Binder edits against an Rrf2 family regulator

The target was a bacterial Rrf2 family transcriptional regulator, or possibly one domain of it.

Target sequence: MLSKKAKYGLMAVFRLAKEYGKQPMLIVELAEQENIPRKFLEIILLELKNEGILISKMGKGGGYTLAKAPAKIKIGQVVRALDGPLAPIPCVSKTAYQPCEECVSERTCNIRLIMKQVREATTTILDSTSLADASKAKFSLSRL

Starting minibinder sequence: GNGDEDEERKQFYEQTLEDLKERYRNLERRYRRSDDPEDKREYRAALRWLERQMRTLREALRDLQ

Folding the sequences together gives this model.
């Protein structure tokens, strides 16, 4: 399941993708335009910078911008930077694992095995969609 | 005003950091108990990601002070 942080992060990078090639965007500007709470946005931008997806410019005319062109950044890169690998249920989560109380053996649990395949399929979809693809007028996250 | 907003952000970051520490401890235990080399490799990568997340949170907390 996609976290609230990752949802806000995608909203922010989609805005940055739409403005790519213009002036870097300030935190205040991003928060206002995308209606993102300041506490989430500060951490999101710092995490994405530390993972190499964004760069920051200090001083007058500064702010954040994508480190690469939108076509070269995949949705999956952003999601993994903010949430780690997605997991449909806790027992297949790599970063927030919780065992299933009903499961006798994880190695032979058919539900876990199936959900690992769902996780991989989700990752494939996210890694085949760029920020450029997702930012086109025809493609909208508001339906999700 | 500004003191209340900074205190709210600080509390949020501190709670997030504690949640990350708990996730780290749980994953570390699973890494230690696993005999599967592929699983151990995946767990180690996830532990490194959690360490980076915690480092970023600590950076943000320092910037508030």
């Amino acid at each position: 399941m996609l976290s609230k942080k990752a949802k806000y992060g995608l909203m922010a990078v989609f805005r940055l993708a739409k403005e790519y090639g213009k002036q870097p965007m300030l935190i205040v500007e991003l928060a206002e335009q995308e209606n993102i709470p300041r506490k989430f946005l500060e951490i999101i931008l710092l995490e994405l910078k530390n993972e190499g997806i964004l760069i920051s410019k200090m001083g007058k005319g500064g702010g954040y911008t994508l480190a690469k062109a939108p076509a070269k950044i995949k949705i999956g890169q952003v999601v993994r930077a903010l949430d780690g690998p997605l997991a449909p249920i806790p027992c297949v989560s790599k970063t927030a694992y919780q065992p299933c109380e009903e499961c006798v053996s994880e190695r032979t649990c058919n539900i876990r095995l199936i959900m690992k395949q769902v996780r991989e399929a989700t990752t494939t979809i996210l890694d085949s969609t760029s920020l450029a693809d997702a930012s086109k007028a025809k493609f909208s996250l508001s339906r999700l | 005003g500004n003191g209340d907003e900074d205190e709210e952000r600080k509390q949020f970051y501190e709670q997030t950091l504690e949640d990350l520490k708990e996730r780290y401890r749980n994953l570390e235990r699973r890494y230690r108990r696993s005999d599967d080399p592929e699983d151990k490799r995946e767990y180690r990568a996830a532990l490194r990601w959690l360490e980076r997340q915690m480092r970023t949170l600590r950076e943000a907390l320092r910037d508030l002070q």

Every structure and outcome here came from computational prediction, and none was measured in a laboratory.

The first variant changed the binder's arginine 9 to alanine in helix 1 and arginine 52 to leucine in helix 2. It scored below the starting design. Arg9 had lain against the target's Lys39 and formed a salt bridge with its Glu42, while Arg52 had paired with its Glu51. Neither replacement carried a charge, so both bridges disappeared, and the binder shifted. The loss could not be divided between the edits.

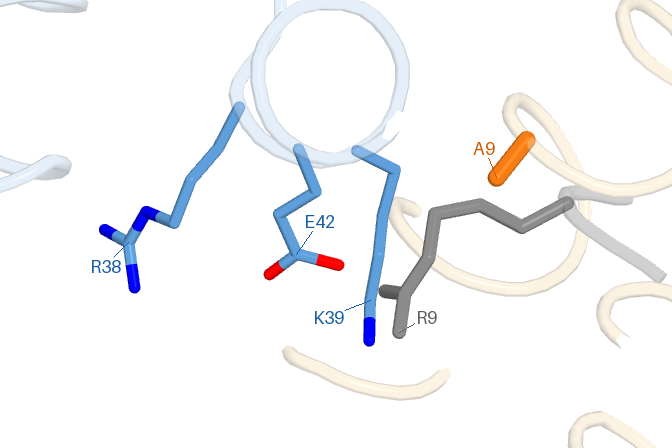
Arginine 9 to alanine near the target's Arg38, Lys39 and Glu42, with the old side chain gray, the new one orange and target residues blue. Throughout, dashed lines are the polar contacts of just the one model drawn; the text goes by what most predictions agree on, which may be fewer bonds.

Changing glutamine 53 to leucine, in helix 2, reduced predicted binding. The glutamine had hydrogen bonded to the target's Lys5 and the backbone of its Ala81. Leucine rested against the target's Glu47, but its hydrocarbon side chain could make neither bond, which probably explained the decline.

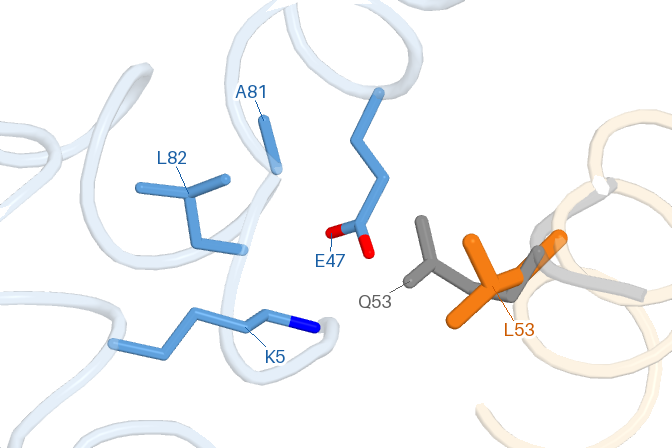
Glutamine 53 to leucine, with the target's Lys5, Glu47, Ala81 and Leu82.

With glutamine 53 changed to serine and threonine 56 to glutamate, computed binding went down sharply. Thr56 had sat against the target's Leu46 and Glu47 and hydrogen bonded to its Asn50. The variant could not be placed reliably, so any explanation was tentative: serine may have been too short for glutamine's bonds, and glutamate may have been repelled by Glu47.

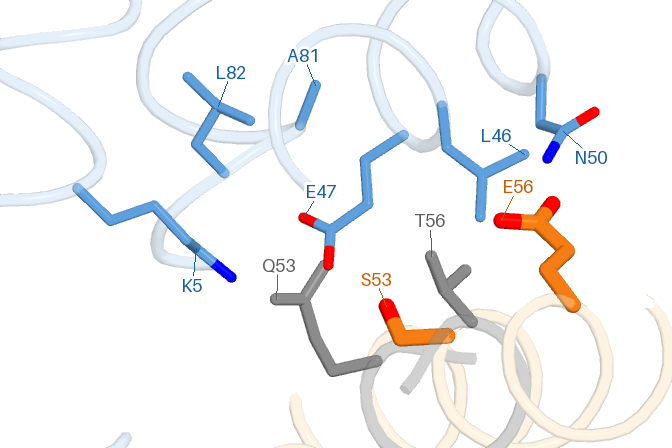
Threonine 56 to glutamate and glutamine 53 to serine, with target residues including Lys5, Leu46, Glu47 and Asn50.

A variant combining arginine 9 to asparagine with tryptophan 49 to isoleucine ranked far worse. Trp49, in helix 2, had covered the target's Ala81 through Gly84 and Thr95, with hydrogen bonds to the backbone of Arg80 and Ala81. Isoleucine lacked both the broad ring and its hydrogen bond donor, and asparagine lacked arginine's charge. Either could have mattered, as no dependable binding arrangement emerged.

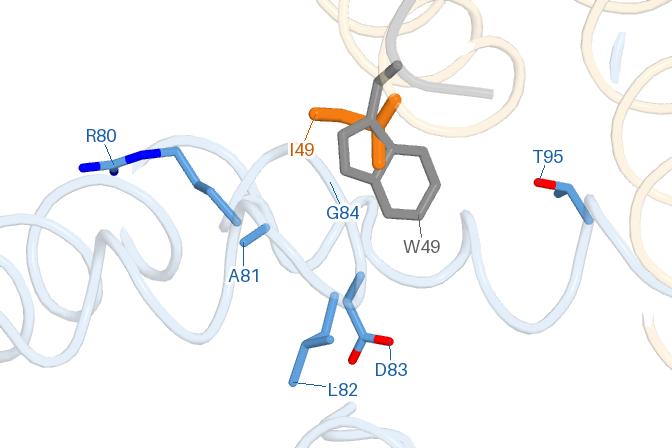
Tryptophan 49 to isoleucine, with the target's Arg80 through Gly84 and Thr95.

Arginine 52 to leucine, together with leucine 57 to serine, scored below the starting design. Position 52 again gave up its salt bridge to the target's Glu51. Further along helix 2, Leu57 had packed against the target's Ile43, which the small, polar serine only grazed. Losing either the charge pair or the hydrophobic contact might have been responsible.

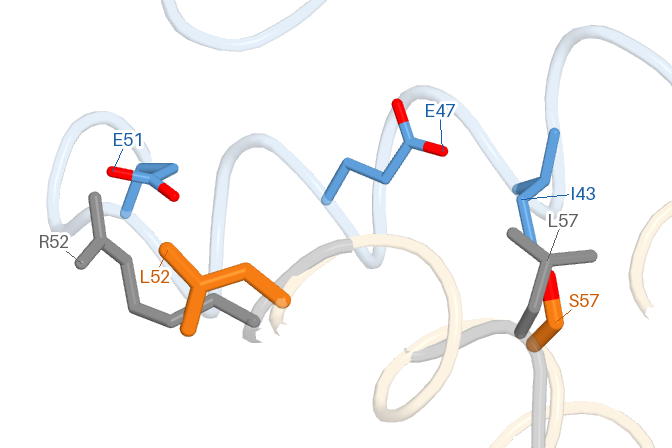
Arginine 52 to leucine and leucine 57 to serine, with the target's Ile43, Glu47 and Glu51.

Predicted binding was reduced when tryptophan 49 became serine and leucine 57 became tyrosine. The variant's position on the target was too uncertain to read new contacts from. Serine presumably could not cover the backbone that tryptophan had lain across, although the bulkier tyrosine might also have fitted poorly beside the target's Ile43.

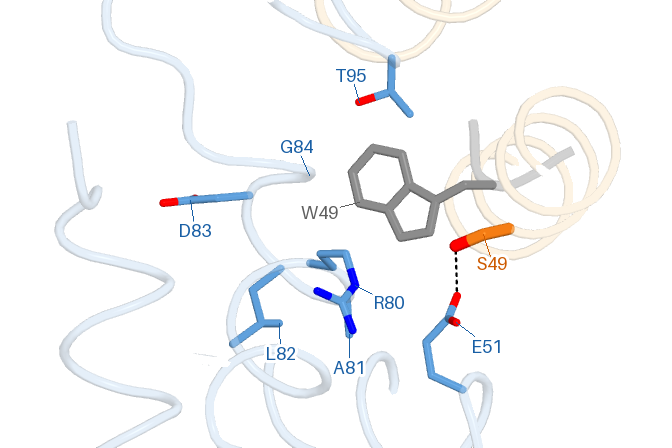
Tryptophan 49 to serine, with the target's Glu51, Arg80 through Gly84 and Thr95.

The binder's glutamate 42 was changed to tyrosine, in helix 2, and predicted binding improved. Glutamate had only brushed the target's Lys94, whereas tyrosine lay along the target loop formed by Pro85, Leu86, Ala87 and Pro88. Aromatic rings pack well against prolines and other nonpolar groups, and this new contact apparently outweighed a lost salt bridge between binder Glu8 and target Lys39. The variant became the running best, and Tyr42 was carried forward.

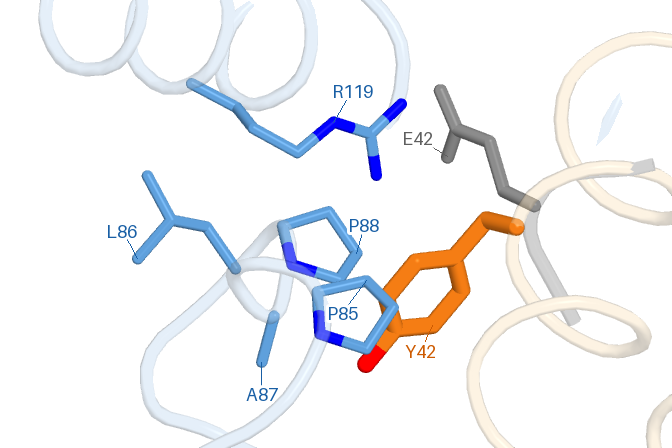
Glutamate 42 to tyrosine, with the target's Pro85 through Pro88 and Arg119, and the earlier binder laid onto the variant's pose.

Leucine 57 to alanine left predicted binding essentially unchanged, and leucine was retained. Alanine hardly reached the target's Ile43, so leucine's packing there seemed to contribute little. This hinted that the earlier double edit at positions 52 and 57 had suffered from losing Arg52, though serine's polarity remained a possible cause.

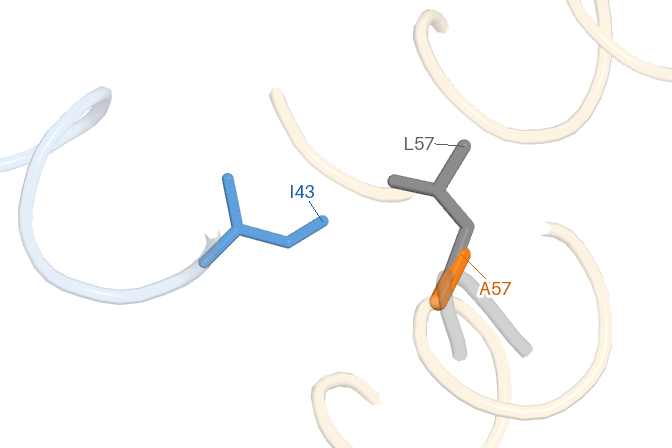
Leucine 57 to alanine, with the target's Ile43.

Two helix 1 edits, tyrosine 13 to methionine and arginine 23 to methionine, scored far below the running best. Tyr13 had hydrogen bonded to the target's Glu42 and leaned on its Ile43, while Arg23 had no persistent contact in the running best. The variant found no convincing placement. Loss of the tyrosine ring and hydroxyl was the likelier cause, but the edits were not separated.

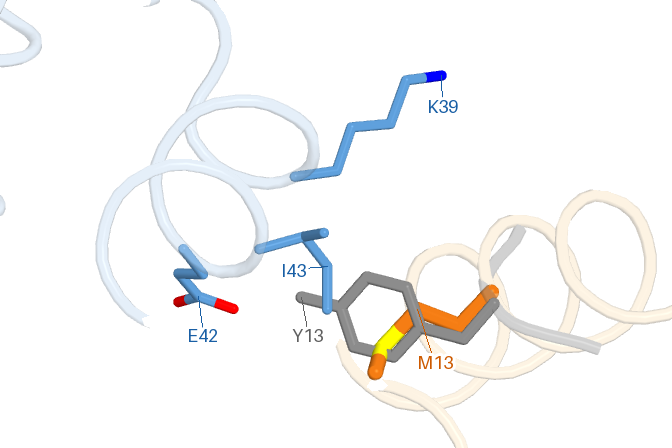
Tyrosine 13 to methionine, with the target's Lys39, Glu42 and Ile43, and the variant laid onto the earlier design's pose.

Computed binding went down when the binder's tyrosine 43, in helix 2, became aspartate. The tyrosine had only skimmed the target's Tyr97 and Glu106, and aspartate held no lasting contact. The neighboring Tyr42, however, came away from the target's Leu86, Ala87 and Pro88 and met its Lys94 instead. Tyr43 may therefore have helped indirectly, by keeping its neighbor seated on the loop.

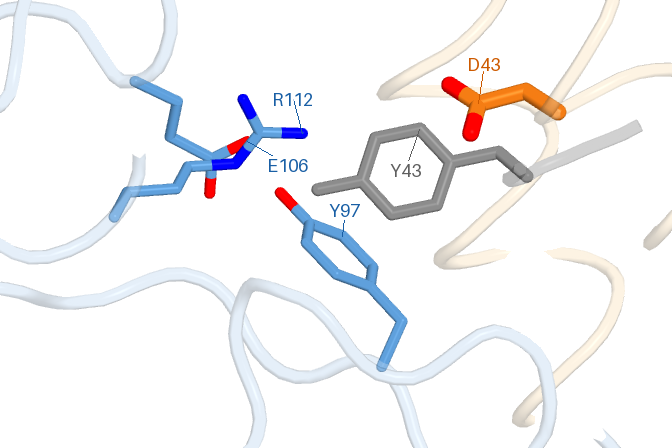
Tyrosine 43 to aspartate, with the target's Tyr97, Glu106 and Arg112.

Arginine 23 to glutamine, paired with alanine 60 to leucine near the end of helix 2, ranked better. Alanine had scarcely reached the target's Ile43 and Leu46, and the longer leucine packed against both. Gln23 made only glancing contact with the target's Lys94 and Thr95, while binder Phe12 gained packing on target Ile43. Better coverage of that hydrophobic patch was a plausible explanation, though neither edit was tried alone. Both entered the running best.

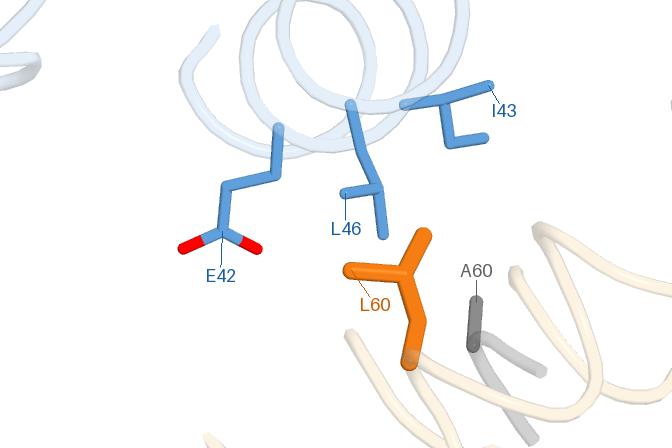
Alanine 60 to leucine, with the target's Glu42, Ile43 and Leu46.

Changing phenylalanine 12 to aspartate and leucine 57 to arginine greatly reduced predicted binding. From helix 1, Phe12 had covered the target's Lys39, Phe40 and Ile43, and aspartate kept none of this. Arg57 traded packing on Ile43 for a salt bridge with the target's Glu47, but also brought positive charge close to its Lys5. Lost aromatic packing and charge repulsion could both have contributed.

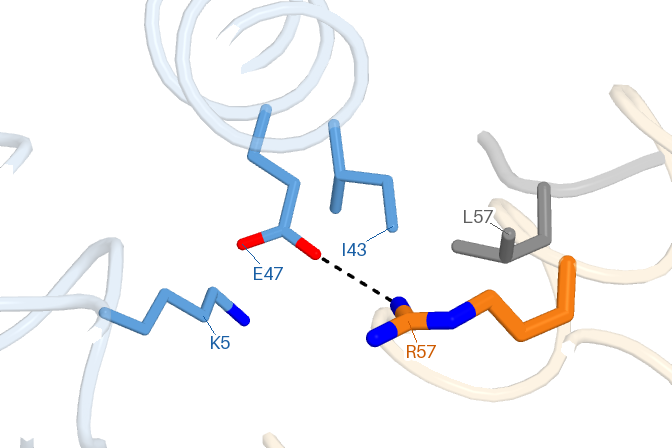
Leucine 57 to arginine, with the target's Lys5, Ile43 and Glu47.

Glutamate 59 to aspartate with leucine 60 to serine ranked worse than the running best. Glu59 had lain on the target's Leu46 and hydrogen bonded to its Asn50, but aspartate, one carbon shorter, held neither contact. Serine largely withdrew from the target's Ile43 and Leu46. Together the shorter side chains seemed to loosen this end of helix 2.

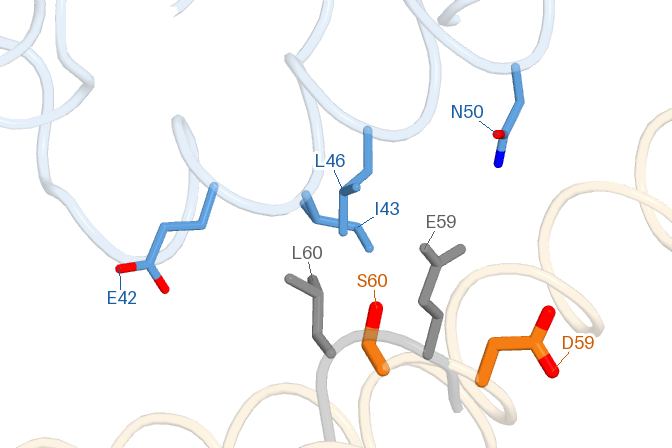
Leucine 60 to serine and glutamate 59 to aspartate, with the target's Glu42, Ile43, Leu46 and Asn50.

On its own, tyrosine 13 to glutamate scored below the running best. The hydrogen bond to the target's Glu42 and the packing on its Ile43 vanished, and binder Phe12 also left the target's Lys39 and Phe40. A negative side chain was probably a poor match for a site made of an acid and a hydrophobic residue.

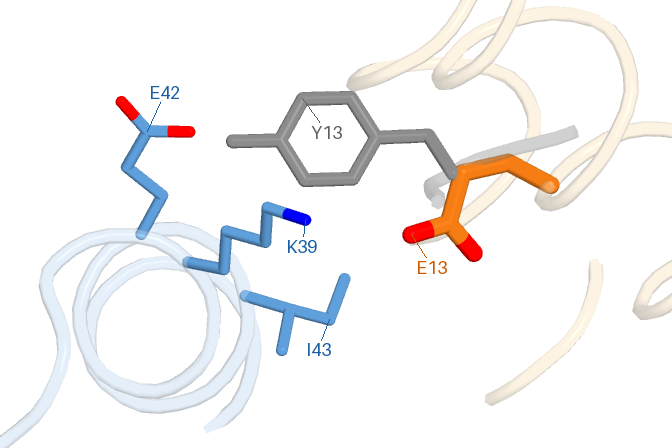
Tyrosine 13 to glutamate, with the target's Lys39, Glu42 and Ile43.

Glutamate 59 to methionine and leucine 60 to phenylalanine together brought computed binding down. Methionine stayed on the target's Leu46 but gave up the hydrogen bond to its Asn50. Phenylalanine touched the target's Glu42 as well as Ile43 and Leu46, while binder Phe12 lost its hold on Ile43. The larger ring may have crowded the patch, or the missing bond may have been the cost.

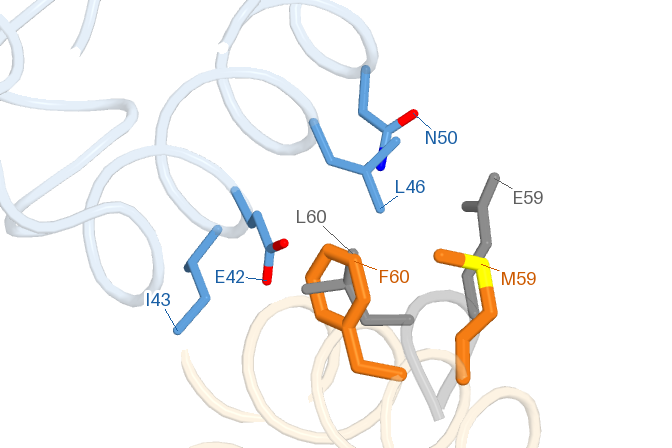
Leucine 60 to phenylalanine and glutamate 59 to methionine, with the target's Glu42, Ile43, Leu46 and Asn50.

A variant with arginine 30 changed to leucine in helix 1 and aspartate 39 to glutamate in helix 2 ranked worse. Arg30 had rested on the target's Ala96 and Tyr97 and hydrogen bonded to the Tyr97 backbone. Leucine packed against Tyr97 and Pro99 without that bond. Since the binder's Glu39 preserved the salt bridge to the target's Arg112, the arginine edit was the stronger suspect, though not an isolated one.

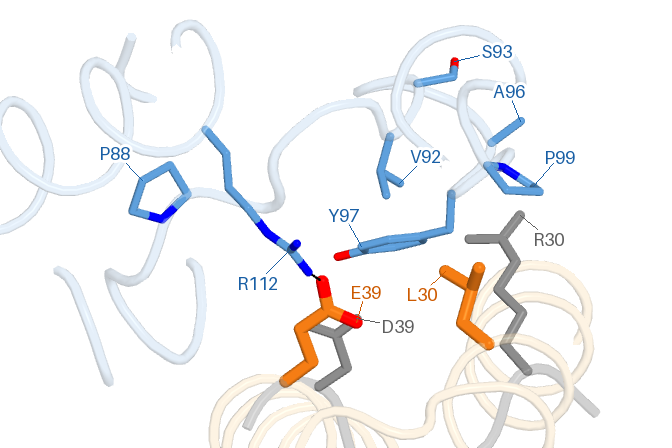
Arginine 30 to leucine and aspartate 39 to glutamate, with target residues including Ala96, Tyr97, Pro99 and Arg112.

Tyrosine 13 to tryptophan, combined with threonine 56 to valine, scored above the running best. Tryptophan gave up the hydrogen bond to the target's Glu42 but made one to the backbone of its Lys39, and packed against Glu42 and Ile43. Valine, shaped like threonine but nonpolar, lost the bond to the target's Asn50 and added Ile43 to its contacts with Leu46 and Glu47. Both edits appeared to suit the surface around Ile43, and their shares could not be separated. Both were carried forward.

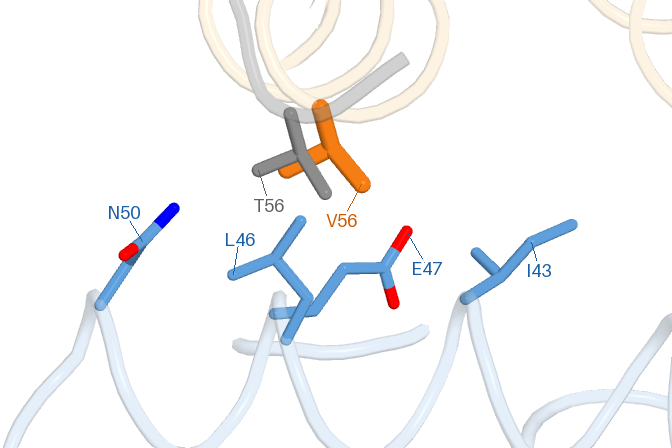
Threonine 56 to valine, with the target's Ile43, Leu46, Glu47 and Asn50.

Predicted binding was sharply reduced by leucine 27 to valine, in helix 1, with glutamine 53 to methionine. Leu27 had rested against the target's Lys94, and Gln53 had hydrogen bonded to its Lys5. The binder adopted a different pose, with Val27 grazing the target's Ile114 and Met53 against its Thr122, Ile125 and Leu144. Losing the Lys5 bond may have helped dislodge it, although the valine could also have played a part.

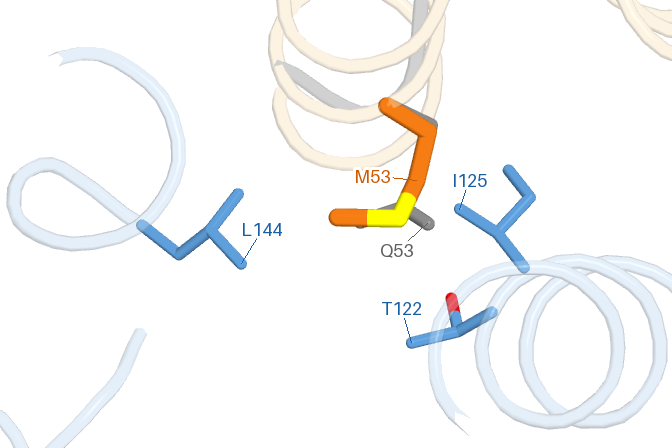
Glutamine 53 to methionine, with the target's Thr122, Ile125 and Leu144, and the earlier binder laid onto the variant's pose.

The best design overall carried tyrosine 13 to tryptophan, arginine 23 to glutamine, glutamate 42 to tyrosine, threonine 56 to valine and alanine 60 to leucine. It ranked far better than the start, and its interface was predicted with confidence.

Final sequence: GNGDEDEERKQFWEQTLEDLKEQYRNLERRYRRSDDPEDKRYYRAALRWLERQMRVLRELLRDLQ

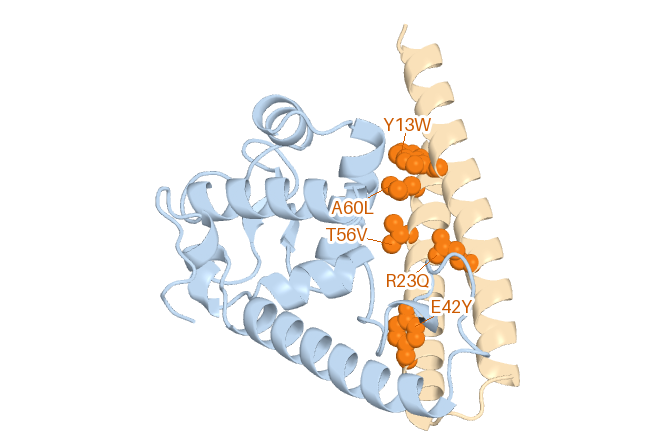
The whole final complex, with the target pale blue, the binder pale orange and side chains that differ from the start as orange spheres.

The predictions favored a binder that covered two target surfaces. On the helix bearing the target's Lys39, Phe40, Ile43 and Leu46, they favored aromatic rings at binder positions 12 and 13 and modest aliphatic side chains, valine and leucine, at 56 and 60. Along the target's Arg80 through Pro88, they favored Trp49, with its bonds to the backbone, and Tyr42 on the proline-bearing loop, with binder Tyr43 retained beside it. Tyr42 was the only improvement traced to a single edit, while position 57 tolerated alanine.

Around this packing, the favored designs kept polar partners: binder Gln53 for target Lys5, binder Arg9 and Arg52 for target Glu42 and Glu51, binder Asp39 for target Arg112, and binder Arg30 for the target's loop backbone. The predictions disfavored replacing Gln53 with a nonpolar residue, shrinking Trp49, putting acids at binder positions 12, 13, 43 or 56, and moving away from the Glu59 and Leu60 pair, although much of that evidence came from paired edits.